The starting design is an antibody Fv, modelled against anaphase-promoting complex subunit 7 from Salmonidae, or possibly just one domain of it. Everything said here about structures and binding comes from computation, and none of it from an assay.

Target sequence: MNVIDHVRDMAAAGLHSNVRIMSGLLLTMSNNNPELFSPSQKYQLLVYHADAIFHDKEYRNAACKYNMGTAAEESSQQNF

Starting design: VH: EVQLQQSGPVLVKPGASVKISCKASGYTIANHAMHWVRQSNGKSLEWIGRIVALFGLISYKHNFKDKASLTVDKSSSTAYMELHSLTSEDSAVYYCARGDFHYWGQGTTLTVSS VL: QAVVTQESALTTSPGETVTLTCRSSTGALNPLTYPNWVQEKPDHLFTGLIAGTSRRLPGVPARFSGSLIGDKAALTITGAQTEDEAIYFCALEYGDITVFGGGTKLTVL

Predicted structure:
Amino acid sequence: MNVIDHVRDMAAAGLHSNVRIMSGLLLTMSNNNPELFSPSQKYQLLVYHADAIFHDKEYRNAACKYNMGTAAEESSQQNF
Amino acid sequence: EVQLQQSGPVLVKPGASVKISCKASGYTIANHAMHWVRQSNGKSLEWIGRIVALFGLISYKHNFKDKASLTVDKSSSTAYMELHSLTSEDSAVYYCARGDFHYWGQGTTLTVSS
Amino acid sequence: QAVVTQESALTTSPGETVTLTCRSSTGALNPLTYPNWVQEKPDHLFTGLIAGTSRRLPGVPARFSGSLIGDKAALTITGAQTEDEAIYFCALEYGDITVFGGGTKLTVL
Repeated sequence: MNVIDHVRDMAAAGLHSNVRIMSGLLLTMSNNNPELFSPSQKYQLLVYHADAIFHDKEYRNAACKYNMGTAAEESSQQNF
Repeated sequence: EVQLQQSGPVLVKPGASVKISCKASGYTIANHAMHWVRQSNGKSLEWIGRIVALFGLISYKHNFKDKASLTVDKSSSTAYMELHSLTSEDSAVYYCARGDFHYWGQGTTLTVSS
Repeated sequence: QAVVTQESALTTSPGETVTLTCRSSTGALNPLTYPNWVQEKPDHLFTGLIAGTSRRLPGVPARFSGSLIGDKAALTITGAQTEDEAIYFCALEYGDITVFGGGTKLTVL
């Protein structure tokens, strides 16, 4: 099983923070060494990364609503 | 210094399988893509496939998908291409080349003759 | 399937500037098509010159440069030398596969 299959499986399992970190690292490696990934593979990583950022932010927003005490503490720091 | 050393010439009969090796020195083989390319009649280059062992990524041109199998042995720093069900049309010089095509092996002549 | 087209042959003289081109049947090129240039000298001596449109690979003489010109990838040799007589291949990326052009035989007289 290749690394992009692992990213897909983590995304399907709802592990959005892991997908964000992993796809982000792989995209950075692709930019530094462009021969590691084909254009199709890089496109797949870009899509997984963007989707993970979106879902990760929605998950964090939902968790913030359910933790009213920590929501007050978080609102005193700075916006996400 | 980066070097790619391929196995020697091979003569086989139709229907055989062969395994061509490409030993890499001067860098970590798994951290770069390895391409396989063949040249028939000493003219055109035909891309066969690519392997990035670090990530388990393997890609084949569609007409080689069932013809070639690419592997890397990290411990010996050697890339392999196995060719299956050979015909006379597979007679060519086969090359390994590192990711950006900067470094090439010396070529392996494959002759498939009845 | 995409076809990659190059001039079959070009002739130049020492000191002249010559440009080799590489065109895709699928249309205009861009950096994501990732053009590479490879030189074949006599006795099947292959070496890469340019990767990803314009990146000159280590050890490649400065007279070699890569670019996009119009809808094509281009390899320019500024001040051609007799040892530059060779066959030059371009390679383009389509999805997860690579396609080579037919090669340009450069003669330096």

Residues are numbered sequentially along each chain, not by an antibody scheme. In CDR-H2, heavy-chain F55 rests among target V3, L26, M29, L36 and F37, with heavy-chain V52 and L57 packing nearby. In CDR-H1, heavy-chain H32 and A33 hydrogen bond with target E35. Light-chain Y34 and E93 lie against target P34 and P39 respectively, and light-chain G95 pairs backbones with target S40. Each round alters the parent sequence, meaning the best design so far, and is judged against it.

Q: Heavy-chain R50 in CDR-H2 grazes target S38, and heavy-chain D100 in CDR-H3 grazes target E35. Is R50S together with D100Y a predicted gain, loss or neutral change for binding?

A: A large predicted loss, so the parent sequence stays. The variant has no reliable pose to read contacts from. A long cation shrinks while a small acid becomes a bulky ring, and this round cannot separate the two effects.

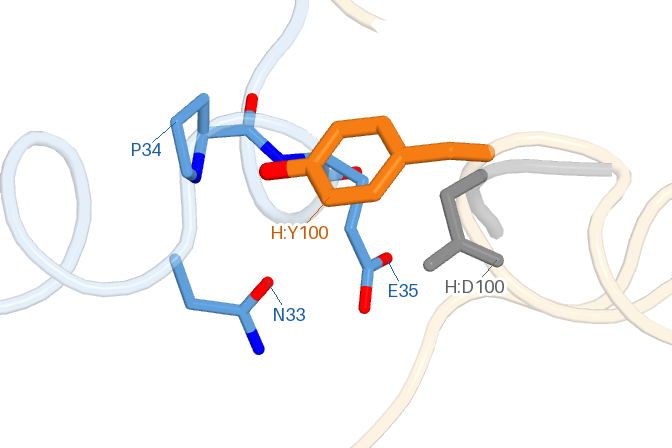
Heavy-chain D100Y, overlaid on the parent pose near target N33, P34 and E35, with the old side chain gray, the new one orange and target residues blue. Only one of the repeated predictions is pictured each time, with dashes for its possible hydrogen bonds; a bond that most other predictions lack is treated as absent in the text.

Q: Light-chain G95 in CDR-L3 makes a backbone-to-backbone hydrogen bond with target S40. Is any binding benefit predicted from G95V?

A: None. It is a severe predicted liability and is dropped. No dependable pose emerges. Glycine allows close approach and unusual backbone angles, and a branched valine may deny the loop both.

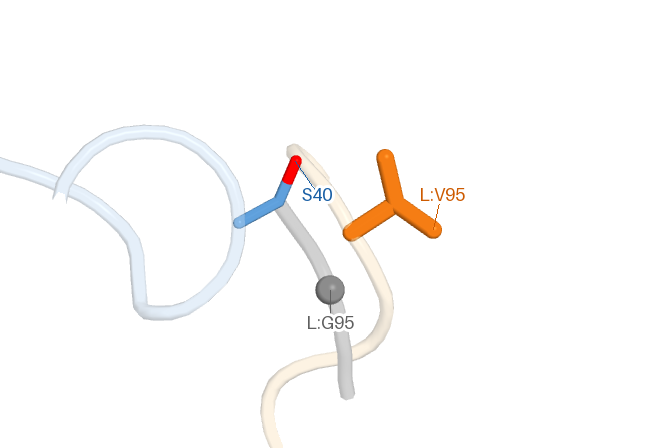
Light-chain G95V with target S40.

Q: Light-chain L32 in CDR-L1 just brushes target P39. Might L32I make this a weaker binder in the model?

A: Not weaker, just about equivalent in predicted binding, so leucine stays. Isoleucine packs against target P39, but trading one greasy side chain for its isomer apparently changes little.

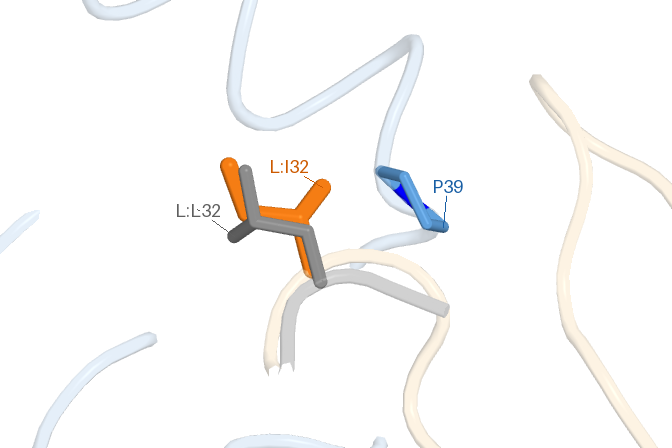
Light-chain L32I with target P39.

Q: Light-chain R55 in CDR-L2 has no lasting contact with the target. Is it true that R55K would leave predicted binding unaffected?

A: Yes, essentially unaffected, and arginine stays. Lysine also makes no lasting contact and keeps the positive charge, which probably explains the tie.

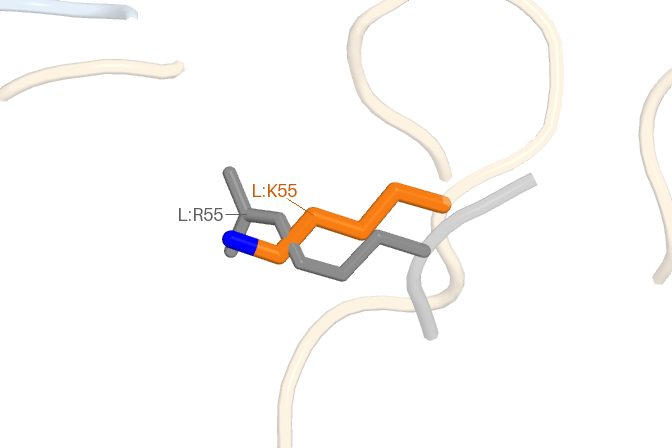
Light-chain R55K, with no target residue near enough to draw.

Q: Heavy-chain R50 only skims target S38. Taken alone, is R50N a predicted gain, loss or neutral change?

A: A large predicted loss, and the swap is discarded. The complex cannot be placed with confidence. So faint a contact does not explain this, but serine and asparagine both give up arginine's reach and charge, which may matter here.

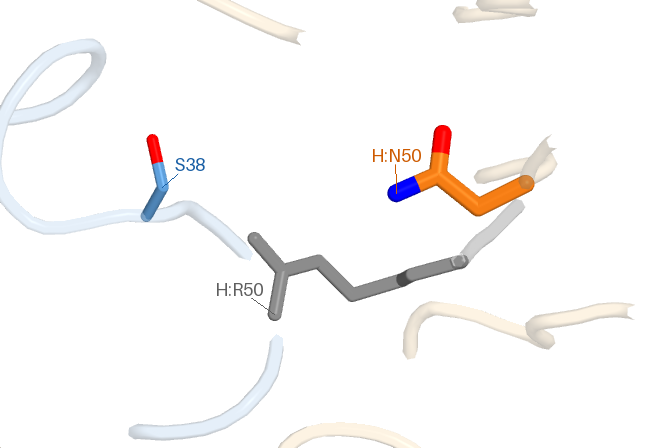
Heavy-chain R50N with target S38.

Q: Heavy-chain H32 hydrogen bonds to target E35, and light-chain L32 brushes target P39. Does the model find any binding benefit from heavy-chain H32R with light-chain L32F?

A: No predicted benefit and no real harm, so neither is kept. The arginine forms a salt bridge with target E35, but heavy-chain A33 loses its backbone hydrogen bond to that glutamate. The phenylalanine only brushes target P39. One polar contact may simply have replaced another.

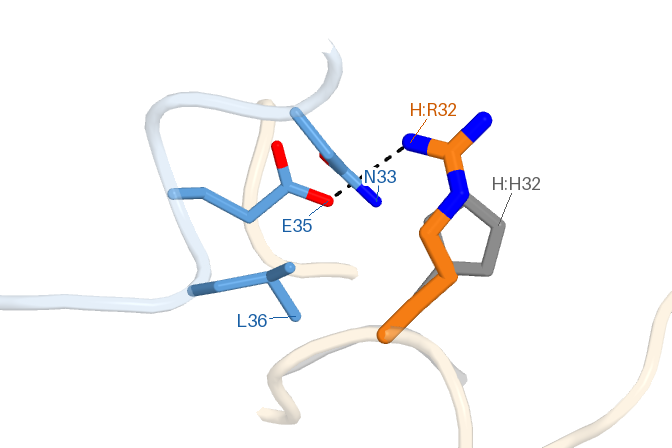
Heavy-chain H32R with target N33, E35 and L36, the old binder overlaid on the new pose.

Q: Heavy-chain D100 makes glancing contact with target E35. Would D100E be expected to weaken binding?

A: Not weaker; it is predicted to be stronger, and D100E joins the parent sequence. The glutamate lightly touches target P34 as well as E35. Its extra reach may improve the fit, though such thin contacts, with one acid beside another, do not really explain the gain.

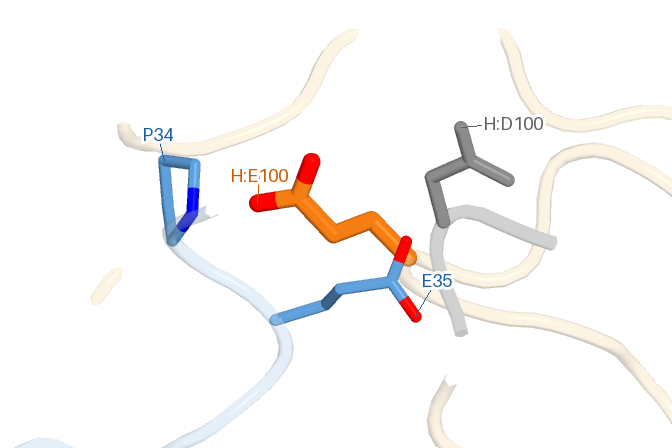
Heavy-chain D100E with target P34 and E35.

Q: In the new parent sequence, light-chain Y34 in CDR-L1 only grazes target P34 and P39. Is it true that Y34R would leave predicted binding unchanged?

A: No, predicted binding rises sharply, and Y34R is carried forward. Arginine hydrogen bonds to the backbone of target P34 and F37 and packs against target P39. Its long, flexible side chain ends in several hydrogen bond donors, which likely suit the exposed carbonyls of this stretch better than a rigid ring does.

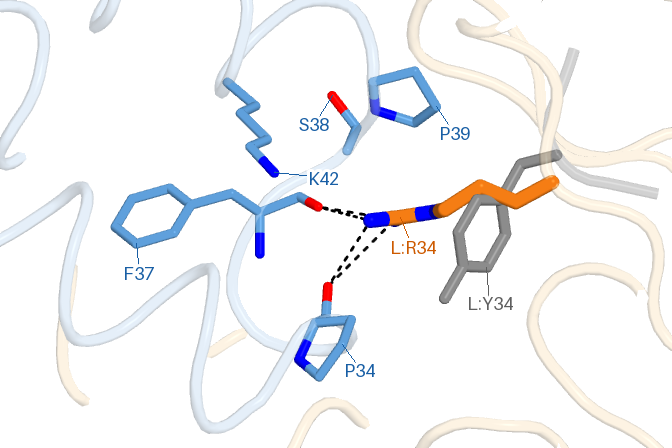
Light-chain Y34R with target P34, F37, S38, P39 and K42.

Q: Heavy-chain V52 packs against target L36. Heavy-chain F55 pairs backbones with target V3 and nestles among target V3, L26, M29, L36 and F37. Is V52L with F55M a predicted gain, loss or neutral change?

A: A large predicted loss, and both are set aside. No trustworthy pose results. Both replacements are hydrophobic, so this patch probably demands shape as well as greasiness, although either swap could be responsible.

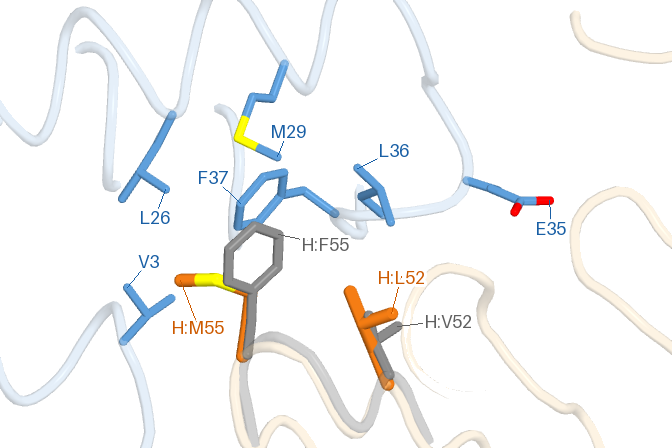
Heavy-chain F55M and V52L, overlaid on the parent pose near target V3, L26, M29, E35, L36 and F37.

Q: The backbone of light-chain G95 now hydrogen bonds to target S38 as well as to the backbone of target S40. Is any binding benefit expected from G95I?

A: None. Predicted binding suffers badly, and glycine stays. The variant settles into no convincing pose. Like valine, isoleucine branches next to the backbone and may keep the loop from lying close to the target.

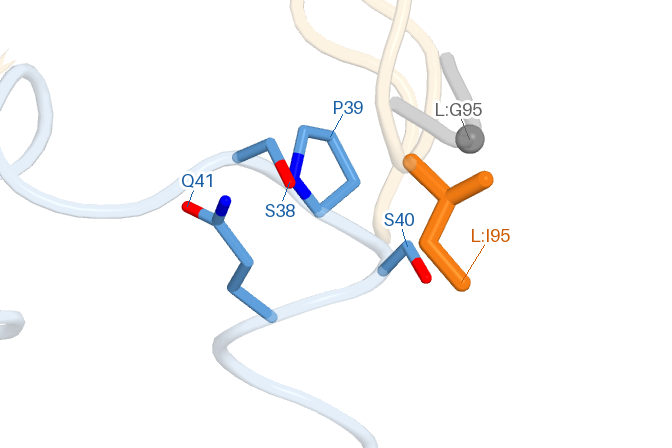
Light-chain G95I, overlaid on the parent pose near target S38, P39, S40 and Q41.

Q: Heavy-chain L54 in CDR-H2 lightly touches target M29. Might L54I give a weaker predicted binder?

A: Not weaker, just about the same in the model, so the swap is not adopted. Isoleucine makes no lasting target contact, which suggests that the original touch contributes little.

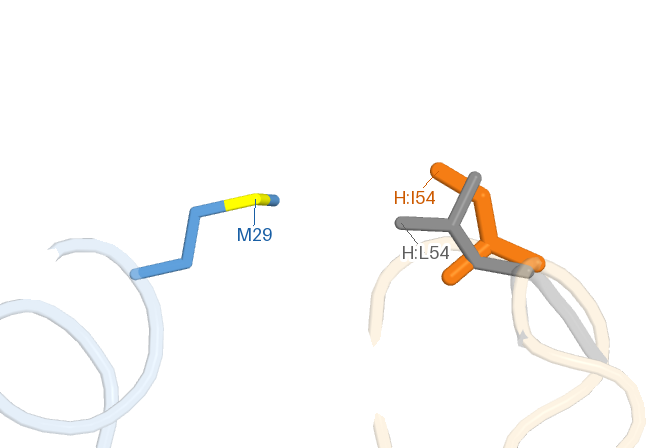
Heavy-chain L54I with target M29.

Q: Light-chain R55 now brushes target P34. Is it true that R55M would have no effect on predicted binding?

A: No, predicted binding drops, and arginine remains. Methionine has no lasting target contact, although light-chain R34 gains packing against target P34. Since lysine was tolerated earlier, the positive charge may be what helps, perhaps by distant attraction to target E35. The contacts alone do not settle it.

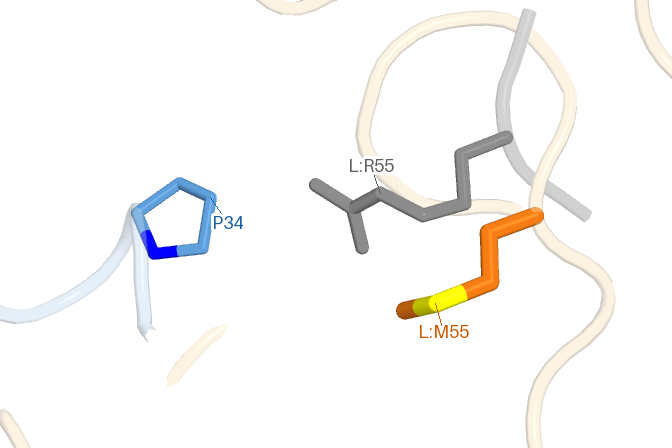
Light-chain R55M with target P34.

Q: Heavy-chain L57 in CDR-H2 packs against target N2, I4, F37 and Q41. Is L57W a gain, a loss or neutral for predicted binding?

A: A large predicted loss, so leucine stays. Tryptophan keeps that packing, adds target V3 and L36, and hydrogen bonds to target N2. However, heavy-chain F55 loses its backbone pairing with target V3. The big ring may push the loop out of position, at a cost its new contacts cannot repay.

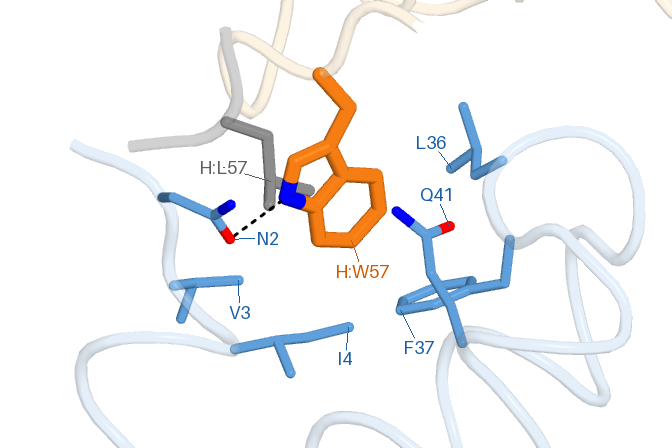
Heavy-chain L57W with target N2, V3, I4, L36, F37 and Q41.

Q: Heavy-chain G56 in CDR-H2 grazes target N2, and light-chain L32 grazes target P39 and Y43. Is any binding benefit predicted from heavy-chain G56R with light-chain L32F?

A: Yes, a predicted benefit, and both enter the parent sequence. The arginine lies against target N2, while the phenylalanine packs on Y43 and L46 in a target helix. Each plausibly covers more surface at the rim of the site. Neither earns sole credit, since G56R is never tried alone and L32F previously appeared only in a neutral pair.

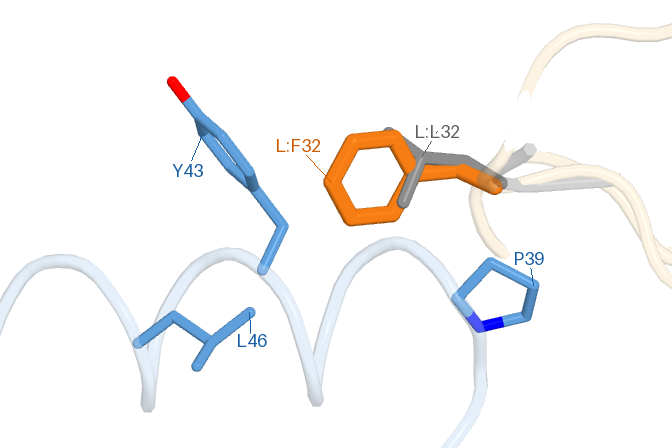
Light-chain L32F with target P39, Y43 and L46.

Q: Heavy-chain F55 still pairs backbones with target V3 and sits among target V3, L26, M29, L36 and F37. Would F55N make a weaker binder in the model?

A: Yes, a far weaker predicted binder, and the swap is rejected. No reliable pose is found. A small polar amide probably cannot fill the hydrophobic hollow that the ring occupies, and the earlier variant with methionine also lacked that ring.

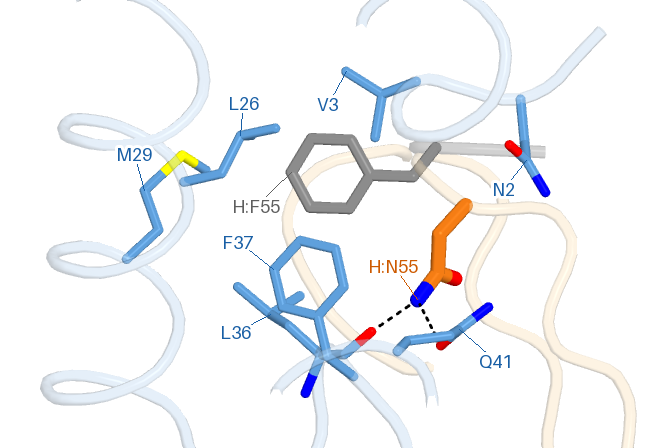
Heavy-chain F55N with target N2, V3, L26, M29, L36, F37 and Q41.

Q: Heavy-chain V52 rests against target L36. Is it true that V52G would leave predicted binding unaffected?

A: No, predicted binding falls steeply, so valine is retained. The pose becomes uncertain. Glycine likely leaves a gap and loosens the loop. With leucine also faring poorly, though only in a pair, valine may be about the size this spot accommodates.

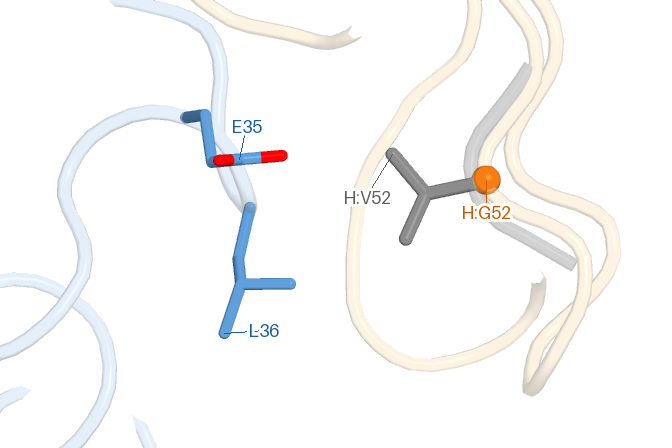
Heavy-chain V52G, overlaid on the parent pose near target E35 and L36.

Q: Heavy-chain A33 packs against target E35 and hydrogen bonds to it through its own backbone. Is A33I a predicted gain, loss or neutral change?

A: A large predicted loss, and alanine stays. The model offers no dependable placement. A bulkier side chain probably crowds the spot where target E35 approaches the loop's backbone.

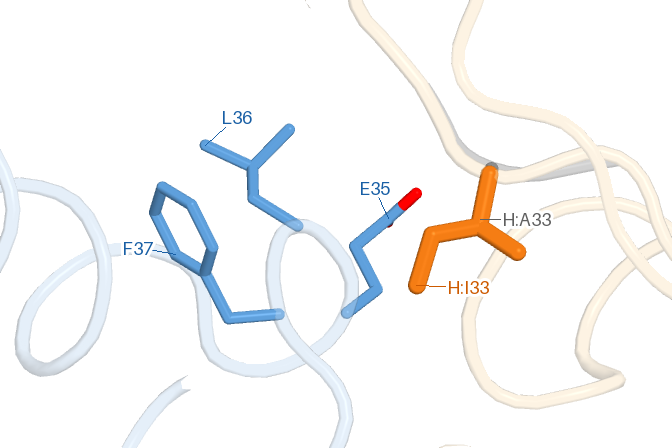
Heavy-chain A33I, overlaid on the parent pose near target E35, L36 and F37.

Q: Heavy-chain L57 packs against target N2, F37 and Q41, and heavy-chain G99 in CDR-H3 skims target E35. Is any binding benefit expected from L57Y with G99W?

A: None. The pair is a severe predicted liability and is not kept. No credible pose appears. Tyrosine may crowd its site as tryptophan seemed to, and replacing glycine with tryptophan may obstruct target E35, but the two effects cannot be untangled.

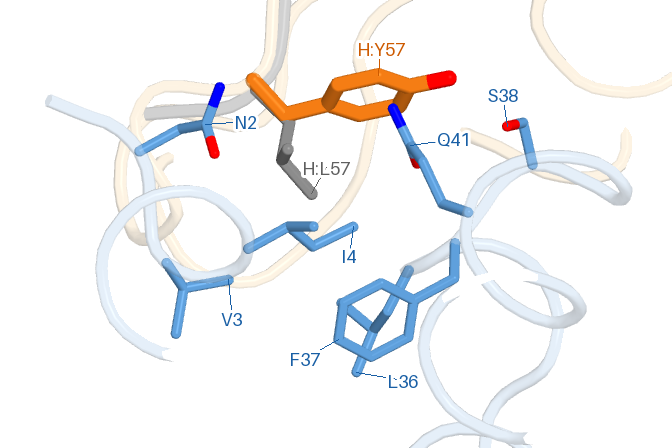
Heavy-chain L57Y, overlaid on the parent pose near target N2, V3, I4, L36, F37, S38 and Q41.

The best design overall carries heavy-chain G56R and D100E with light-chain L32F and Y34R. It is predicted to bind far better than the starting design, and its interface is modelled with confidence.

Final design: VH: EVQLQQSGPVLVKPGASVKISCKASGYTIANHAMHWVRQSNGKSLEWIGRIVALFRLISYKHNFKDKASLTVDKSSSTAYMELHSLTSEDSAVYYCARGEFHYWGQGTTLTVSS VL: QAVVTQESALTTSPGETVTLTCRSSTGALNPFTRPNWVQEKPDHLFTGLIAGTSRRLPGVPARFSGSLIGDKAALTITGAQTEDEAIYFCALEYGDITVFGGGTKLTVL

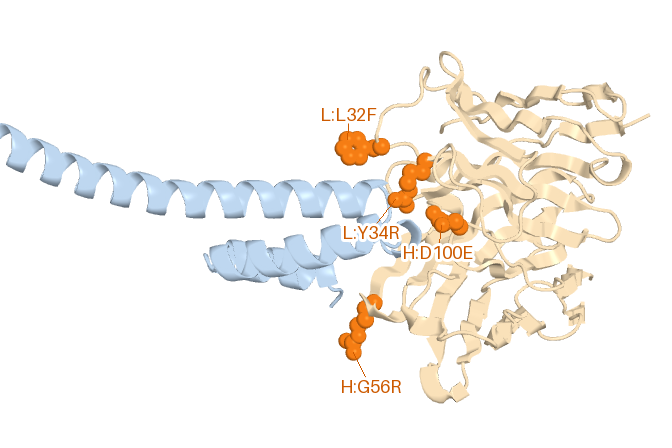
The whole final complex, with the target pale blue, the binder pale orange and side chains that differ from the start as orange spheres.

The predictions favor a snug hydrophobic anchor in CDR-H2: phenylalanine at heavy-chain 55 among target V3, L26, M29, L36 and F37, flanked by valine at heavy-chain 52 and leucine at 57.

Along target P34 to Q41, they favor hydrogen bonding. Light-chain R34 reaches the backbone of target P34 and F37 and gives the largest predicted gain. In the final model, heavy-chain R50 bonds to target Q41 and the backbone of E35, light-chain D96 bonds to target S38 and Q41, and heavy-chain H32 holds target E35. Close backbone contacts seem to need small residues, namely heavy-chain A33 and light-chain G95.

At the edges, the predictions favor a positive charge at light-chain 55, glutamate over aspartate at heavy-chain 100 despite the like charge of target E35, and heavy-chain R56 together with light-chain F32. They argue against shortening heavy-chain R50, stripping side chain from heavy-chain V52 or F55, putting large rings at heavy-chain 57, and adding branched side chains at heavy-chain 33 or light-chain 95.